# Tuning a minibinder against a mannitol phosphotransferase IIA component

The target was the mannitol-specific phosphotransferase enzyme IIA component from Actinomycetota: MLKAYRMENVSVAEVEAISLGEQGENHVEAIARVSSMLEELGAVEPGYGDSMLARESVISTYLGHGIALPHCTYEDRRLIKRTALVLAQYPSGITWGDEDEPAYLVFGLAAVGEEHMAVMAHLAEVLDDEELCDRLSNTTDAAFVRETLSAQPE

The starting design was an 89-residue minibinder: MSERARLRRALVLRMHLKLGGGSVEEVAEAFAEQFPASEENLEVVREVAEEFLREVEEAGLTEEEKGELPRGLSLEAVLEAVREAWRRR

Predicted complex (target, then binder):
Amino acid sequence: MLKAYRMENVSVAEVEAISLGEQGENHVEAIARVSSMLEELGAVEPGYGDSMLARESVISTYLGHGIALPHCTYEDRRLIKRTALVLAQYPSGITWGDEDEPAYLVFGLAAVGEEHMAVMAHLAEVLDDEELCDRLSNTTDAAFVRETLSAQPE
Amino acid sequence: MSERARLRRALVLRMHLKLGGGSVEEVAEAFAEQFPASEENLEVVREVAEEFLREVEEAGLTEEEKGELPRGLSLEAVLEAVREAWRRR
């Protein structure tokens, strides 16, 4: 049961690429950054970032607590080559649309189906700790971030 | 229930409502898989669903844009779907 938000047959609960200490002004720049990271990994086709922006305009993908999870429109799931999750960290915060709070942790997601659920469960396990999120938002230690976001709950 | 536990449940449901295509039933199943039936968990579901529905109403979405949201979205539908998902478990 507690084995894990990371299921035995699903190994996509890890953040595949991490970029700390990003500087930017707003969500448009952050979405461009995380889509570029997903493209560099070979996880998505070109145009994924435009789809993330289109999806953001419907209902913001900001989740609260300084966390955003931009992803594509339903139709543009066809641009996903494989599941991947990336993180861009903005320690000074960025403006996210009309949200009252800045974003500090921007997770770019490419996922479908059951893999989508595993990624969501993993993020929730890590991100419900306000003190931990503050540390993730300010750290310069990539190993800490990778270990924290890869940990299985016991 | 602790405040941290309440926030975790709220975050999970919010993630699924904002990120999952498909139906209210699928969102409810995902939530019910992680969190057991309880009065406290049902109240979290109510609070999050009300907040999300206000956000949707304020957004003034076109019919095409509503396609990015779970099908069958209403407060009553979310609550009933979660109760039903719990009954099946």

The binder's first helix lay across a largely hydrophobic target surface that included Leu63, Leu69, Met120, Leu123, Ala124 and Leu127. Near one end, binder Arg4 and Arg8 met an acidic patch formed by Glu125, Asp128 and Asp129; at the other, binder Leu19 rested beside target His71. Residues in and around the binder's fourth helix covered a neighbouring patch at target Arg55, Val58, Ile59 and Thr73.

Every structure and binding outcome described here was computed, not measured. Each mutant was compared with the parent sequence, meaning the best design at that point.

## 1. V12F and L19V

Together, V12F and L19V were predicted to improve binding. In the binder's first helix, Val12 had touched target Ala124, whereas Phe12 lay against Ala121. Val19 kept the leucine's contacts with target Leu69, His71 and Met120 and added Leu109. Small alanines leave room for a ring, so better surface coverage was a plausible explanation, but neither replacement could be credited alone. Both entered the parent sequence.

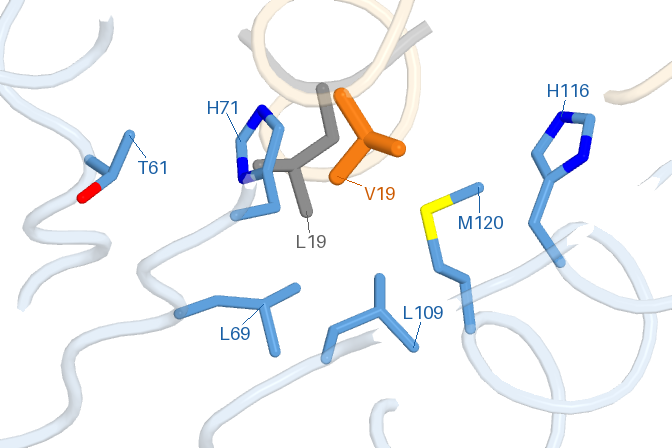
L19V with target Leu69, His71, Leu109 and Met120, showing the old side chain in gray, the new one in orange and the target in blue. Only one of the repeated predictions is pictured each time, with dashes for its possible hydrogen bonds; the text follows the consensus of the predictions, so the two can differ.

## 2. L69R

The L69R mutant scored far below the parent sequence. The binder's Leu69, in a loop, had only grazed target Ile59, and the arginine found no lasting partner. Binder Phe52 gained contact with Ile59, while Leu11 lost target Ala124. These small shifts did not explain so large a drop; perhaps the leucine supported the binder's own fold. It was retained.

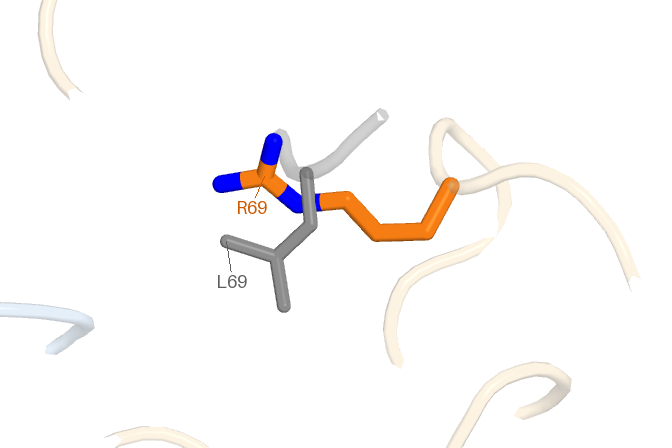
L69R, with the earlier binder superposed on the new pose and no target residue near enough to be drawn.

## 3. E68K

E68K was predicted to weaken binding severely and was dropped. Glu68, in the binder's fourth helix, had nestled among target Arg55, Val58, Thr73 and Tyr74 and hydrogen-bonded to the Tyr74 backbone. Lysine gave all this up for a glancing contact with Glu75. It cannot accept a hydrogen bond as a carboxylate does, and its positive charge was probably unwelcome near Arg55.

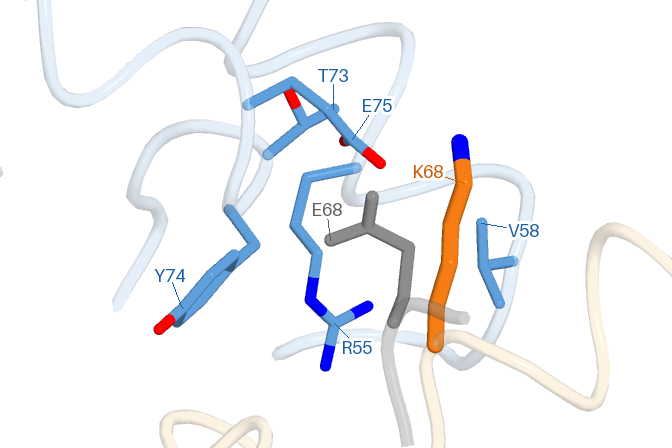
E68K with target Arg55, Val58, Thr73, Tyr74 and Glu75.

## 4. E33R

With E33R, predicted binding stayed about the same. Glu33, in the binder's second helix, had no consistent target contact, and arginine merely brushed target Met117. The position seemed too peripheral for a charge reversal to matter, and the glutamate stayed.

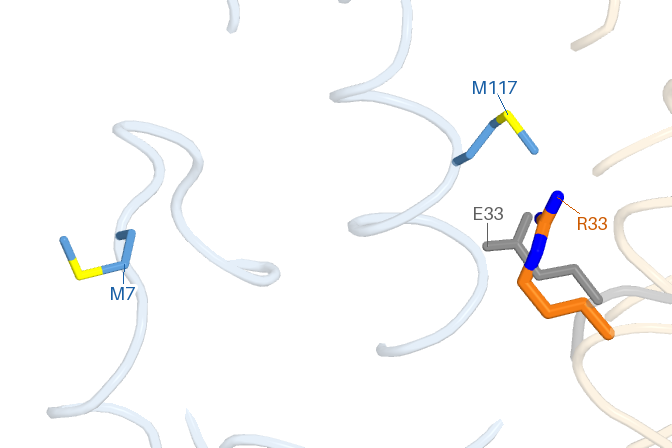
E33R with target Met7 and Met117.

## 5. L7R

L7R was predicted to boost binding. Leu7, in the binder's first helix, had leaned against target His65 and Asp128. Arginine preserved those contacts, reached Glu130 and hydrogen-bonded to the backbone of Leu127. Nearby, binder Leu11 gained target His65, and Phe12 and Met15 both gained Ala124.

Arginine probably suited this acidic edge because its aliphatic stem could stand in for leucine while its tip supplied hydrogen-bond donors and a complementary charge. Arg7 was carried forward.

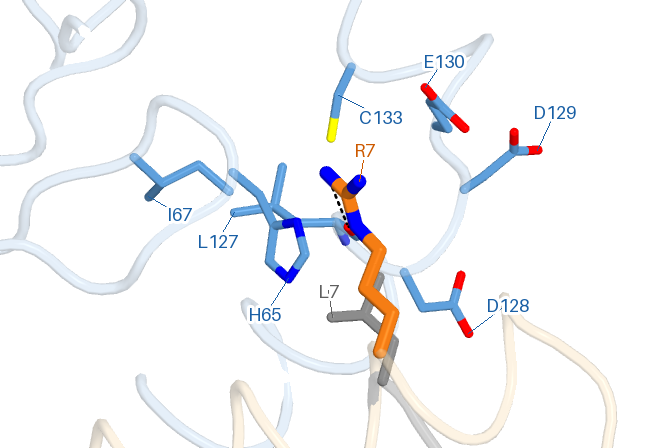
L7R with target His65, Leu127, Asp128, Asp129 and Glu130.

## 6. V19Y

The V19Y mutant scored above the parent sequence. At the far end of the binder's first helix, Val19 had contacted target Leu69, His71, His116 and Met120. Tyrosine let go of Leu69 but added Arg77 and Leu109, and its backbone hydrogen-bonded to Arg77. Binder Gly20 switched its own backbone hydrogen bond from His116 to Arg77, while binder Glu68 lost a salt bridge to Arg55.

A broad ring apparently filled this pocket of mixed polar and hydrophobic residues better than a short branched side chain. Tyr19 joined the parent sequence.

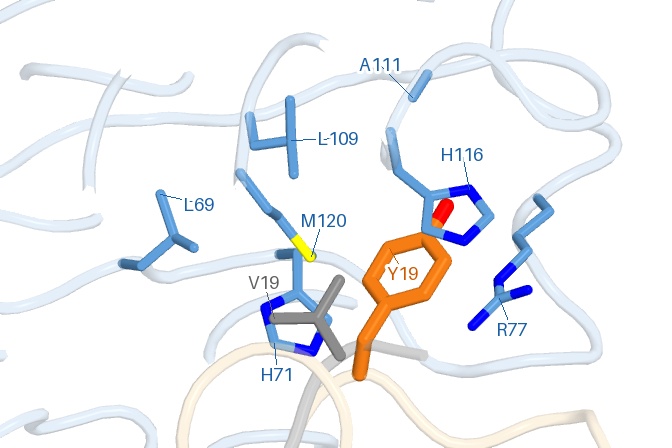
V19Y with target Leu69, His71, Arg77, Leu109, His116 and Met120.

## 7. F12L

F12L was expected neither to help nor to hurt. Binder Phe12 had covered target Ala121 and Ala124; leucine covered Met120 and Ala124, and binder Gln34 picked up Ala121. This shallow hydrophobic patch did not appear to require an aromatic ring, although the parent sequence kept its phenylalanine.

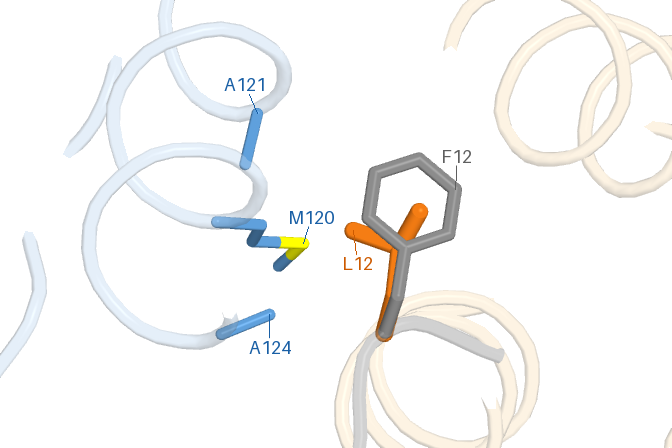
F12L with target Met120, Ala121 and Ala124.

## 8. R14K and Y19F

Combining R14K with Y19F gave a mutant that scored level with the parent sequence. Like the arginine, binder Lys14 lay along target Leu63 and hydrogen-bonded to its backbone. Phe19 reproduced the tyrosine's contacts, including the main-chain bond to target Arg77, suggesting that the ring mattered more than the hydroxyl. Binder Arg7 lost touch with target Glu130 at no evident cost. Neither replacement was kept.

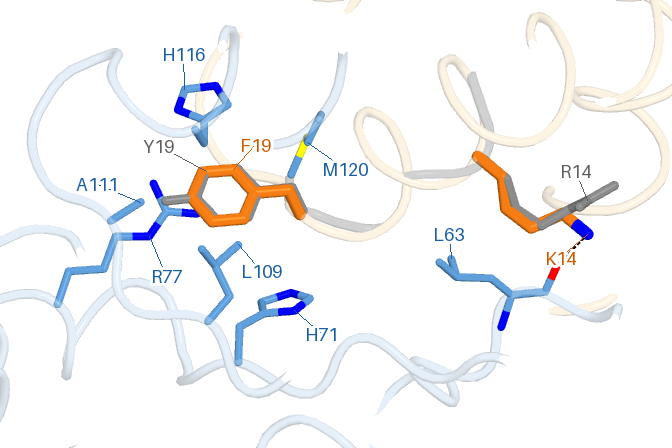
Y19F and R14K with target Leu63, His71, Arg77, Leu109, His116 and Met120.

## 9. H16R

Predicted binding was essentially unmoved by H16R. His16, in the binder's first helix, had touched target Met117 and Met120, and arginine held only Met120. Binder Phe12 also lost Ala124, Tyr19 lost Met120, and Gly20 lost its hydrogen bond to Arg77. The contacts did not reveal why these losses were tolerated. His16 remained.

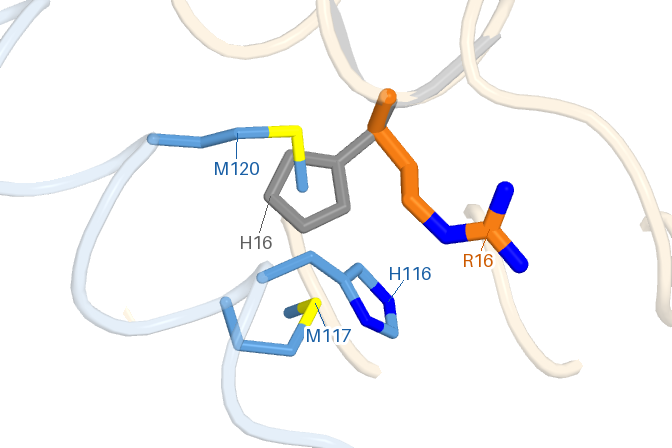
H16R with target His116, Met117 and Met120.

## 10. R14K

On its own, R14K scored about the same as the parent sequence. The binder's lysine again matched the arginine's contact and backbone hydrogen bond with target Leu63. A long stem ending in a donor seemed sufficient, and either residue provided that. Arg14 was left in place.

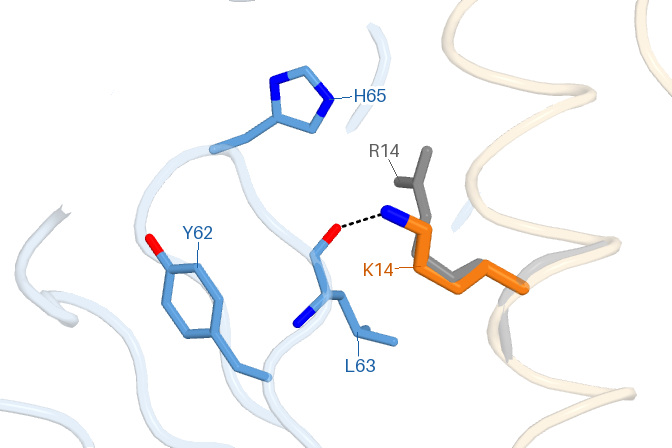
R14K with target Tyr62, Leu63 and His65.

## 11. Y19W and E68Q

The pair Y19W and E68Q made no clear difference to predicted binding and was not adopted. Binder Trp19 kept the tyrosine's interactions, extended to target Ala111 and hydrogen-bonded to His116. Gln68 lay less closely against target Tyr74 but preserved the bond to its backbone and formed another with Glu75.

An amide can still accept a hydrogen bond, so the acceptor at position 68 may have counted for more than the negative charge. A gain at one position could, however, have masked a loss at the other.

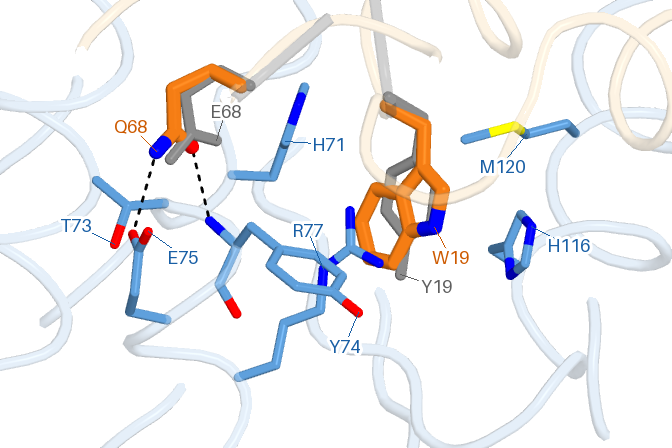
Y19W and E68Q with target His71, Thr73, Tyr74, Glu75, Arg77, His116 and Met120.

## 12. M15K

M15K was predicted to impair binding sharply. Met15, in the binder's first helix, had sat at the centre of the interface among target Leu63, Leu69, Met120, Leu123 and Ala124. Lysine lost Leu69 and Leu123, though it hydrogen-bonded to the Met120 backbone. That bond, together with a restored salt bridge from binder Glu68 to target Arg55, probably could not repay the cost of putting a charge in so hydrophobic a pocket. The methionine was kept.

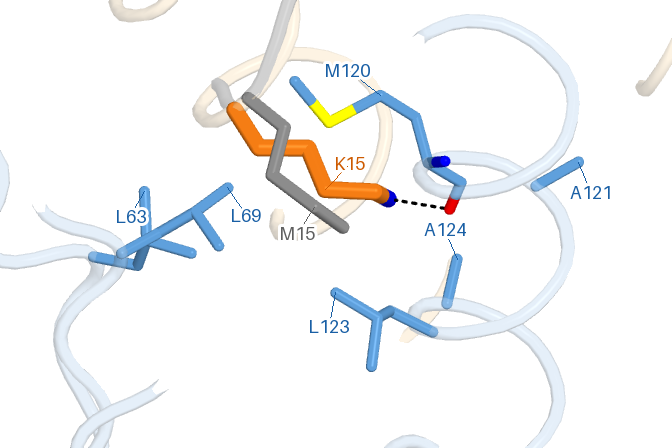
M15K with target Leu63, Leu69, Met120, Leu123 and Ala124.

## 13. R8L and E68L

Made together, R8L and E68L were expected to hurt binding, and both were discarded. Binder Leu8 kept the arginine's contacts with target Ala124, Glu125 and Asp128 and added Leu2, but offered the acidic residues no positive charge. Binder Arg4 also lost its salt bridge to Asp129.

Leu68 still touched target Val58 and Thr73 but lost Arg55, Tyr74 and the backbone hydrogen bond. That fitted a need for an acceptor at position 68, although either replacement could have contributed to the decline.

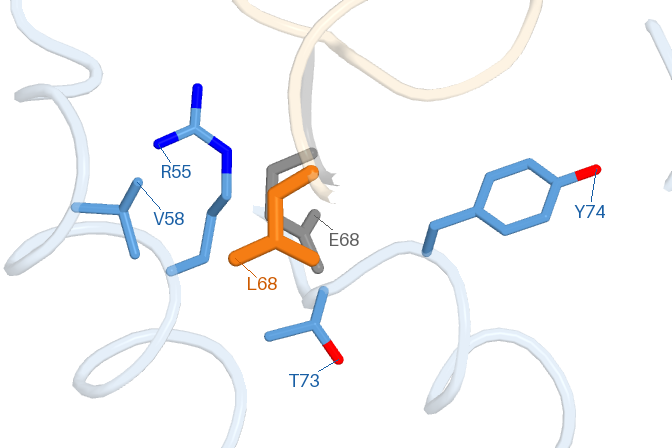
E68L with target Arg55, Val58, Thr73 and Tyr74.

## 14. F12L and R14K

The mutant carrying F12L and R14K scored on a par with the parent sequence. Binder Leu12 again traded target Ala121 for Met120 while holding Ala124, and Lys14 maintained the interactions with Leu63. These conservative replacements appeared as neutral together as apart, and the parent sequence stood.

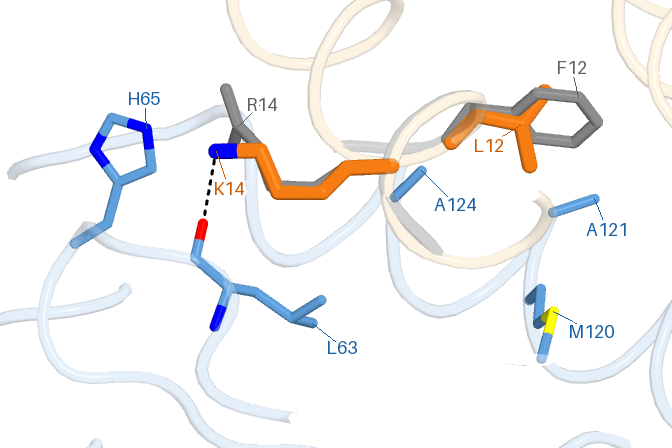
F12L and R14K with target Leu63, Met120, Ala121 and Ala124.

## 15. A59L

A59L left predicted binding much as it was. Ala59, in the binder's third helix, had only skimmed target Val58 and Ile59, whereas leucine pressed against Ile59. Binder Phe52 and Glu55 also gained contact with Ile59, but Leu61 lost it. The extra bulk seemed mainly to redistribute contacts around the same residue, and it was not retained.

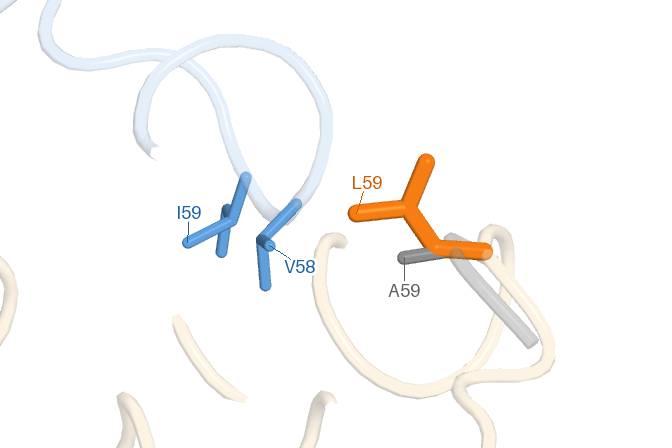
A59L with target Val58 and Ile59.

## The best design and what the target favored

The best design carried L7R, V12F and L19Y, the last reached by way of valine. It scored far above the starting design, and its interface was predicted with confidence.

Its sequence was: MSERARRRRALFLRMHLKYGGGSVEEVAEAFAEQFPASEENLEVVREVAEEFLREVEEAGLTEEEKGELPRGLSLEAVLEAVREAWRRR

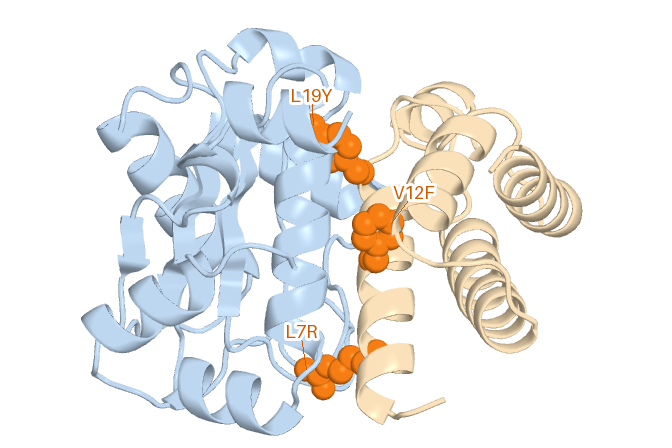
The final complex, with the target in pale blue, the binder in pale orange and side chains that differ from the start as orange spheres.

The predictions favored a first helix with a hydrophobic centre. Binder Met15 filled the pocket between target Leu63, Leu69 and Leu123, flanked by Leu11 and by phenylalanine or leucine at position 12. At one end they favored an aromatic residue at position 19, among target His71, Arg77, Leu109 and His116: tyrosine outscored valine, and phenylalanine and tryptophan appeared comparable in double mutants. At the other end they favored arginine at position 7, alongside Arg4 and Arg8, facing the acidic patch around target Asp128.

Hydrogen bonds to the target's backbone completed the modelled interface. Arginine or lysine at binder position 14 served Leu63, while Lys18, which was never varied, served Ser60 and Tyr62. Position 68 appeared to need an acceptor for Tyr74, either glutamate or possibly glutamine. The replacements tried at binder positions 16, 33 and 59 mattered little.

The predictions argued most strongly against lysine in the Met15 pocket, lysine at position 68 and arginine in place of the binder's Leu69. They also disfavored exchanging both Arg8 and Glu68 for leucine.